Designing a minibinder for ribosomal protein uL24

An arginine on a target loop meets an aspartate, a tyrosine and a phenylalanine of the starting binder, offering both a charge to pair with and a long side chain to lean against. It belongs to large ribosomal subunit protein uL24 from Clavibacter sepedonicus. All structures and binding changes here are computed predictions, not laboratory observations.

Target sequence: MANIKKGDLVQVITGRTQAKGGDRGKQGRVLSVLVERNRVVVEGVNFVTKHVRVGQTQRGSKTGGIETVEAPIHISNVALVDPESKKPTRVGFRTETVEKDGVSKTVRVRYAKKSGKDL

Starting minibinder, 82 residues: EDDDFYFDMLEVLYNAYDDAVEALEAGDREAFRRKAKAAVERASKKFGKSKELIKSKARAFRKEADGSLEPETKLFFDLVIQ

A model of the two together, with the target as the first chain:
């Protein structure tokens, strides 16, 4: 079960090594989560080239260029990073009861199974 | 369970995949198959775990990632878990 949120530190655990032009081993923060597609955008990972189109920008000027941007990758390609050891970890969950504005509610807390530290 | 083992095992298998896919790209399908089978033996020796445990963990990963793997990666892992 993937429980990856924006801002999480993850490591690429699949694919080719960096020496061979891939991303395996890179760590980066999650920039966005595409929940319906089970994909995430990770800073510094899975760069693609796109052309910037001129059509709807400043009138009367031809502008364009080649940009590299992080493309989404499937969540199975990454693992959350344990904050203590800085290595990939499986995620555990626990339920805590907290009070807010006089109302008791339960929350699910994620923790790194490797160290026991909260994520 | 041993979280250190799981991700380290995947790294060993993916390193073997890197080598195996180079053989496949060169047209040597038999070398690709041999490297996939050798990957199980290598992981078993490195982690002191049975081949069946290695295959069981690889099978779990393969199932979880079923919709995201490229055809060559699927083939490699299917050979690993045989």

Each candidate makes replacements in the working design, the best so far. Residues belong to the binder unless called the target's.

1. Do D3->Y and Y17->Q affect how the binder binds? Not appreciably, according to the prediction. In helix 1, position 3 gives up its salt bridge to target R90 and only grazes target K114, while position 17 loses a faint contact with target R16. D4 picks up a bridge to target R90, which may compensate. Neither replacement is kept.

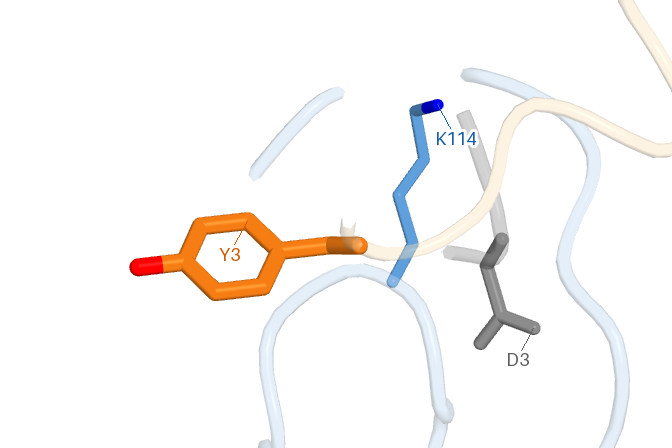
D3->Y near target K114, with the old binder laid onto the new pose, the old side chain gray, the new one orange and target residues blue. Dashes in these pictures mark polar contacts in a single prediction; the text counts only contacts that most of the models share.

2. Could F7->L, Y14->G and N15->D cost the binder some grip? No, the predicted grip holds. Leucine retains target P88, T89 and R90 but lets go of target I13 and A79. Glycine loses the tyrosine's packing against target T14, G15 and R24, though its backbone hydrogen-bonds to that arginine and D15 forms a salt bridge with it. Gains may offset losses, and the starting design stays.

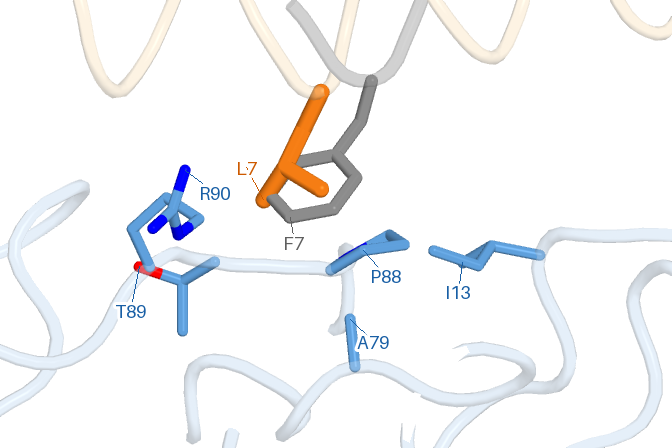
F7->L beside target I13, A79, P88, T89 and R90.

3. Is the pair R29->V and S68->G affinity-enhancing, affinity-reducing or neutral? Slightly enhancing, as modelled. Position 29 has no lasting target contact either way. Loop residue 68 exchanges packing against target H74 and a hydrogen bond to target S76 for glancing contacts, while D3 gains hydrogen bonds to target T89 and the backbone of target R90. Neither replacement can be credited alone, and both enter the working design.

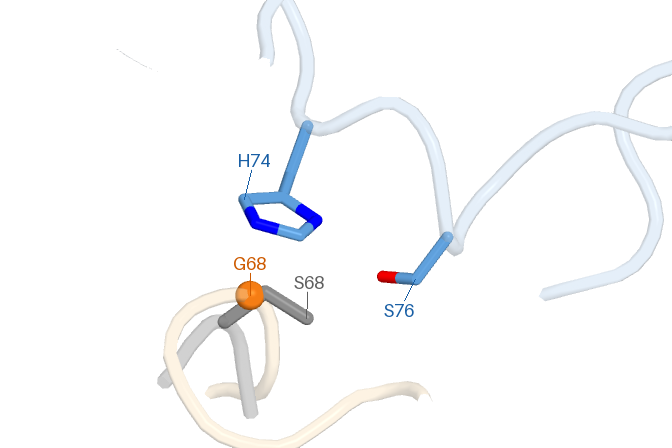
S68->G with target H74 and S76.

4. Does E1->D make the association less stable? No, computed stability is about the same. The binder's first residue goes from no settled contact to brushing target K114, probably too peripheral a touch to matter. The working design keeps E1.

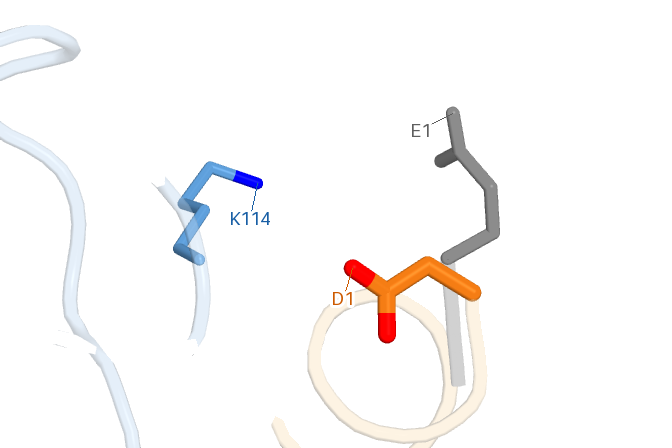
E1->D near target K114.

5. Are D2->E and N15->D worth making? Not for binding, as no change is expected. Position 2 stays free of the target, and position 15 turns its hydrogen bond with target R24 into a salt bridge. The cost of drawing a charge away from water may cancel the added attraction. Both are set aside.

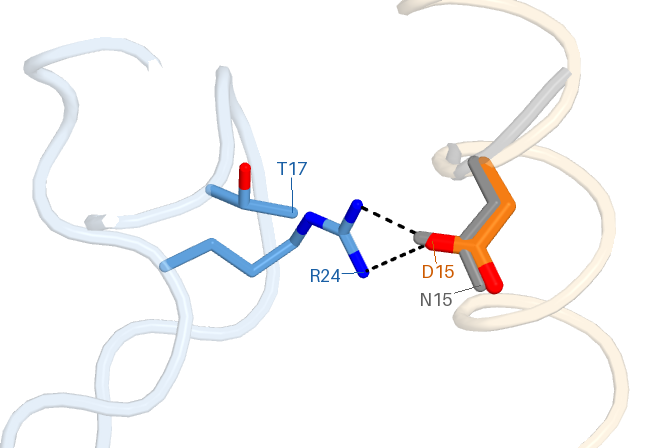
N15->D with target T17 and R24.

6. Does E11->D affect binding to the target? It seems to: predicted binding improves slightly. Both acids form a salt bridge from helix 1 to target R24, so the contacts do not explain the difference, although the shorter aspartate may sacrifice less freedom on pairing. D11 is carried forward.

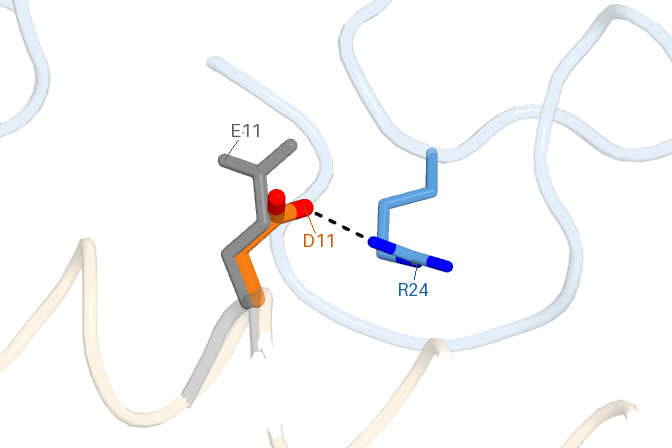
E11->D beside target R24.

7. Could F7->K, L10->M and N15->I loosen the binder's hold? Yes, the predicted hold is far weaker. Beforehand, F7 rests against target I13, A79, P88, T89 and R90, L10 skims target I13, and N15 hydrogen-bonds to target R24. Afterwards, the binder cannot be placed reliably. Lysine plausibly suits a largely nonpolar patch beside an arginine poorly, but the other replacements may share the blame. All are discarded.

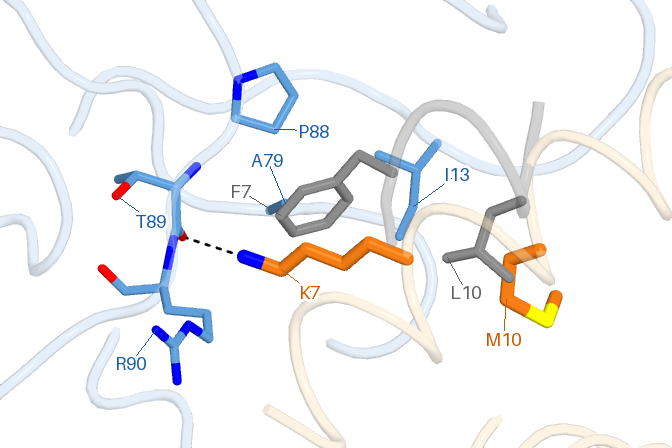
F7->K and L10->M with target I13, A79, P88, T89 and R90.

8. Do E1->D, D2->E and N15->D together enhance affinity, reduce it or leave it alone? They are predicted to leave it much as it is. The new residues form salt bridges with target K114, R90 and R24, respectively. However, Y6 loses its packing against target R90, as does D18 against target R16 and K20, perhaps evening the balance. The working design is unchanged.

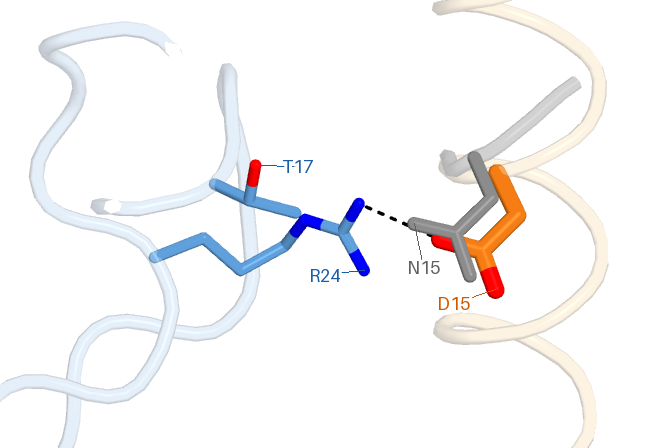
N15->D alongside target T17 and R24.

9. Does N15->D alone destabilise the complex? No, modelled stability hardly moves. A salt bridge again replaces the hydrogen bond to target R24, and D18 gains a hydrogen bond to the backbone of target T17. The arginine appears about equally well served by an amide or an acid, so N15 remains.

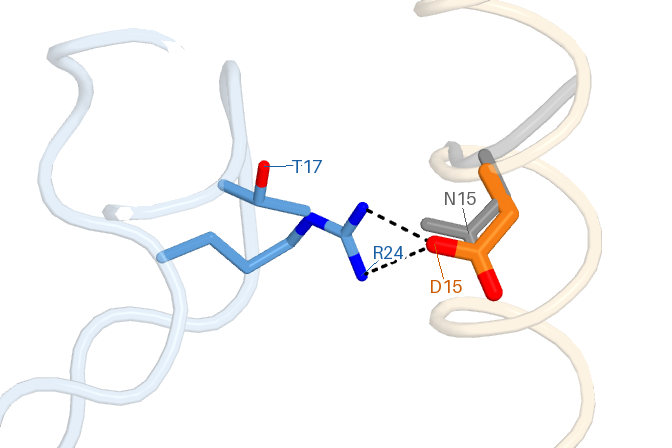
Target T17 and R24 around N15->D.

10. What about N15->D with A31->E and E52->S: is that worthwhile? Not for binding, which is expected to stay level. Positions 31 and 52, in helices 2 and 3, engage the target neither before nor after. D15 pairs with target R24, while target K20 loses its packing with D18 and its salt bridge with D19. None of the replacements is adopted.

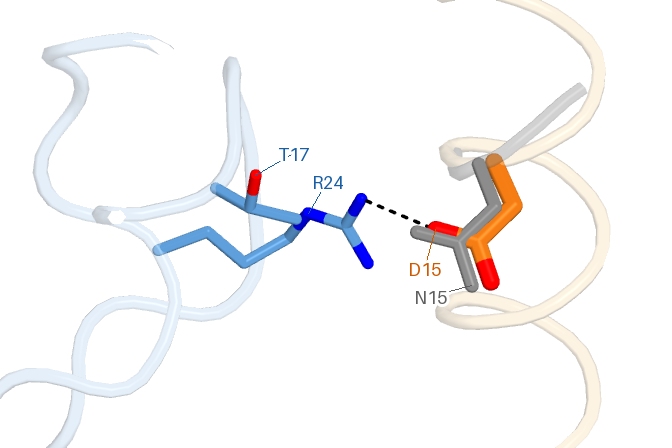
N15->D near target T17 and R24.

11. Does D3->E alter how well the binder binds? It doesn't appear to in the prediction. The longer acid keeps its packing and backbone hydrogen bond with target R90, and trades hydrogen bonds to target T89 and K114 for packing against target K113. The exchange looks roughly even, and D3 stays.

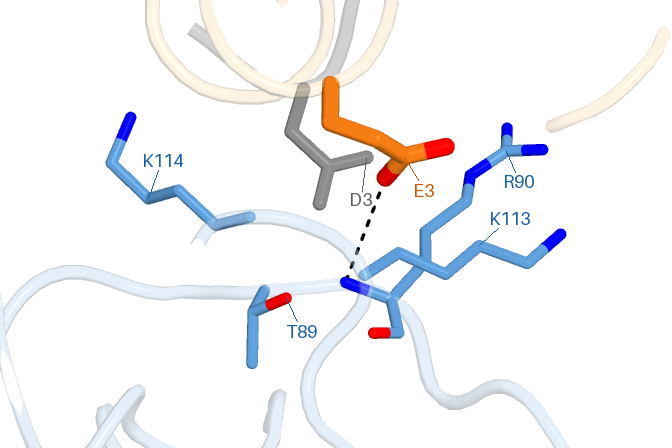
D3->E among target T89, R90, K113 and K114.

12. Could D11->E, G68->S and L79->F cost some grip? Yes, the modelled grip loosens. E11 scarcely meets target R24, where D11 makes a salt bridge, and D18 also loses its bridge to that arginine. S68 regains its contacts with target H74 and S76, while position 79 in helix 4 stays out of the interface. Undoing earlier accepted replacements may explain the decline, though no single cause is isolated. The candidate is dropped.

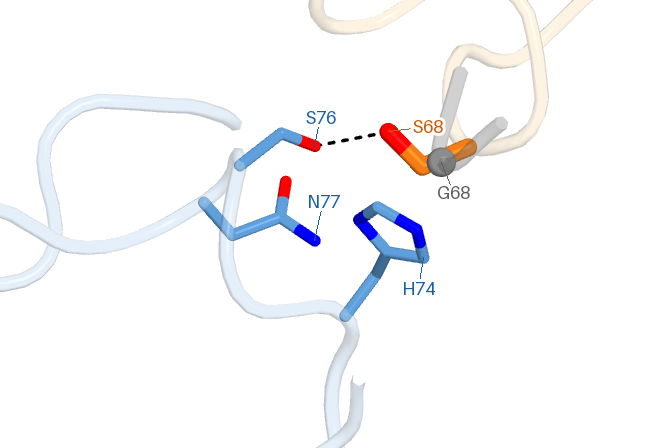
G68->S with target H74, S76 and N77.

13. How would you class E1->D, F7->L and D11->E: enhancing, reducing or neutral? Neutral for predicted affinity. Position 1 remains unengaged, leucine covers the phenylalanine's patch apart from target I13, and position 11 loses its bridge to target R24. A new salt bridge from D3 to target K113 may make up the difference. Nothing is carried forward.

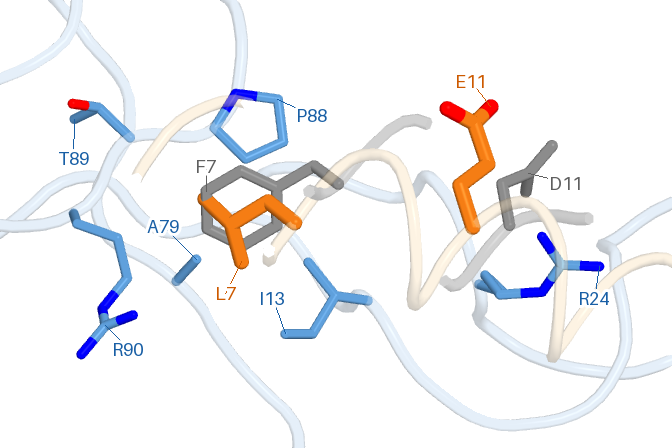
F7->L and D11->E with target I13, R24, A79, P88, T89 and R90.

14. Do D2->E, N15->D and E22->D make the association less stable? No, it is predicted to become more stable. Position 2 still has no firm partner, and D15 bridges to target R24. D22 keeps the glutamate's salt bridges to target R16 and K20 and also nestles against that lysine. D18 swaps a bridge to target R24 for one to target K20, and V21 settles against target R16. Since the other replacements are neutral in earlier candidates, E22->D may be the difference, but it is not tested alone. All three join the working design.

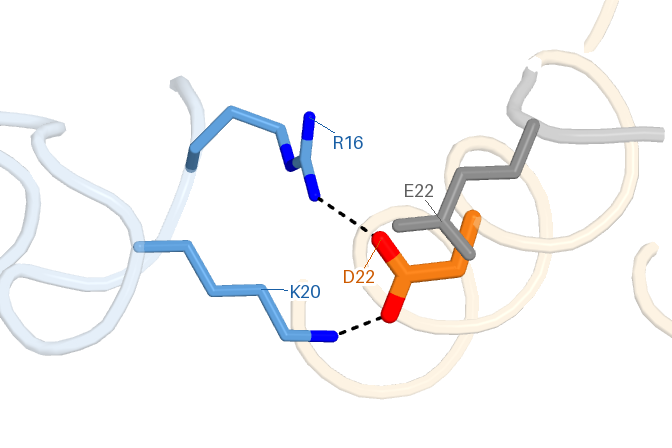
E22->D beside target R16 and K20.

15. Is it worth trying D11->E with L53->Y? Not for binding, where no change is predicted. Position 53 in helix 3 makes no sustained contact either way. The salt bridge from position 11 to target R24 again fades, possibly balanced by new hydrogen bonds from D3 to target T89, R90 and K114. The working design keeps D11 and L53.

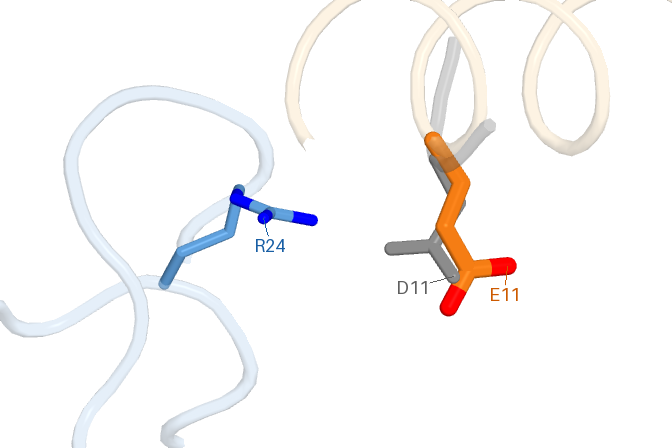
D11->E near target R24.

16. Do E1->D, F61->H and E70->D affect binding? They seem to: computed binding improves. D1 now grazes target K114, histidine in helix 3 touches target T14 more lightly than phenylalanine does, and loop position 70 remains unengaged. Elsewhere, Y17 comes to rest on target G15 and L69 on target T14. The smaller ring may let these residues settle, but the replacements' effects cannot be separated. All three are kept.

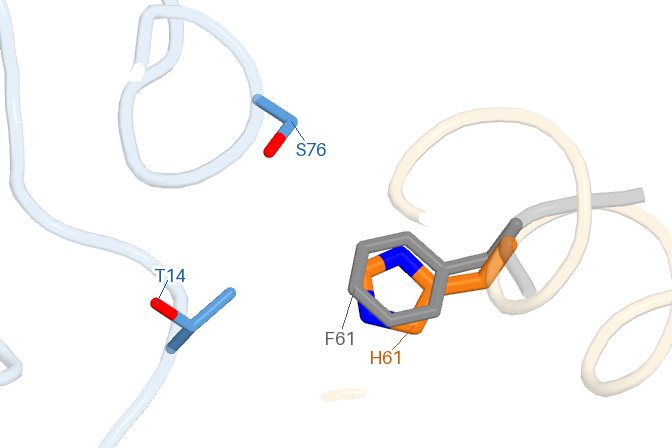
F61->H with target T14 and S76.

17. Could V21->L weaken the binder's grip? No, the expected grip stays about as before. Both nonpolar side chains lie against target R16 from helix 1. New contacts, including a salt bridge from E64 to target R90, come with losses such as Y17's packing against target G15. The extra bulk seems to bring no net benefit, and V21 stays.

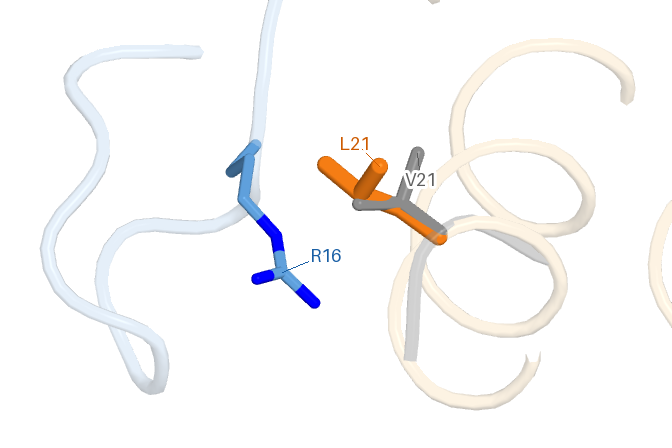
V21->L beside target R16.

The best design overall is candidate 16, which has a confidently modelled interface and is predicted to bind far better than the start. It carries E1->D, D2->E, E11->D, N15->D, E22->D, R29->V, F61->H, S68->G and E70->D.

Final sequence: DEDDFYFDMLDVLYDAYDDAVDALEAGDVEAFRRKAKAAVERASKKFGKSKELIKSKARAHRKEADGGLDPETKLFFDLVIQ

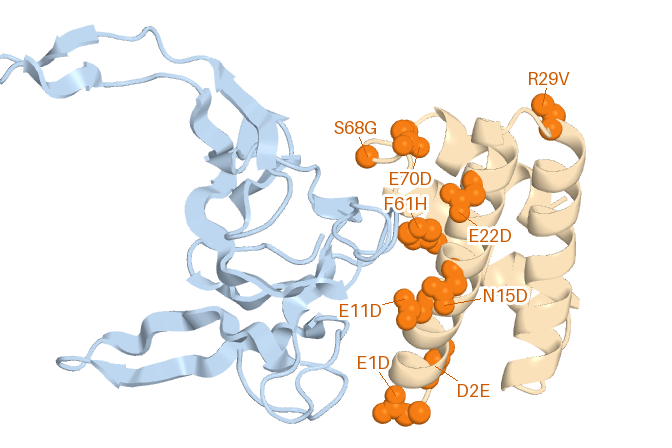
The whole final complex, with the target pale blue, the binder pale orange and the side chains that differ from the start as orange spheres.

The predictions favor an acidic helix 1 laid along the target's positively charged loops. D11 and D15 pair with target R24, while D18, D19, D22 and E25 share target R16 and K20. Near the start of the helix, D3 and D4 engage the target's R90 and K114 region. Aspartate has a slight edge over glutamate at position 11 and may have one at 22, whereas either acid serves at 3 and asparagine does about as well as aspartate at 15.

They also favor nonpolar packing among these charges. F7 covers target I13, A79, P88, T89 and R90, and leucine appears tolerated in its place. Y6 leans on target R90, and Y14, Y17, V21 and L69 line the target loop from T14 to R16, though one candidate loses the Y14 ring without net cost. Histidine at 61 and glycine at 68 accompany predicted gains, but only alongside other replacements.

The combinations to avoid are lysine at 7 with methionine at 10 and isoleucine at 15, and, less severely, glutamate at 11 with serine at 68 and phenylalanine at 79. An extra salt bridge often leaves predicted binding unchanged, so the better-supported pattern is short acids facing the target's arginines and lysines, with a nonpolar side chain kept at position 7.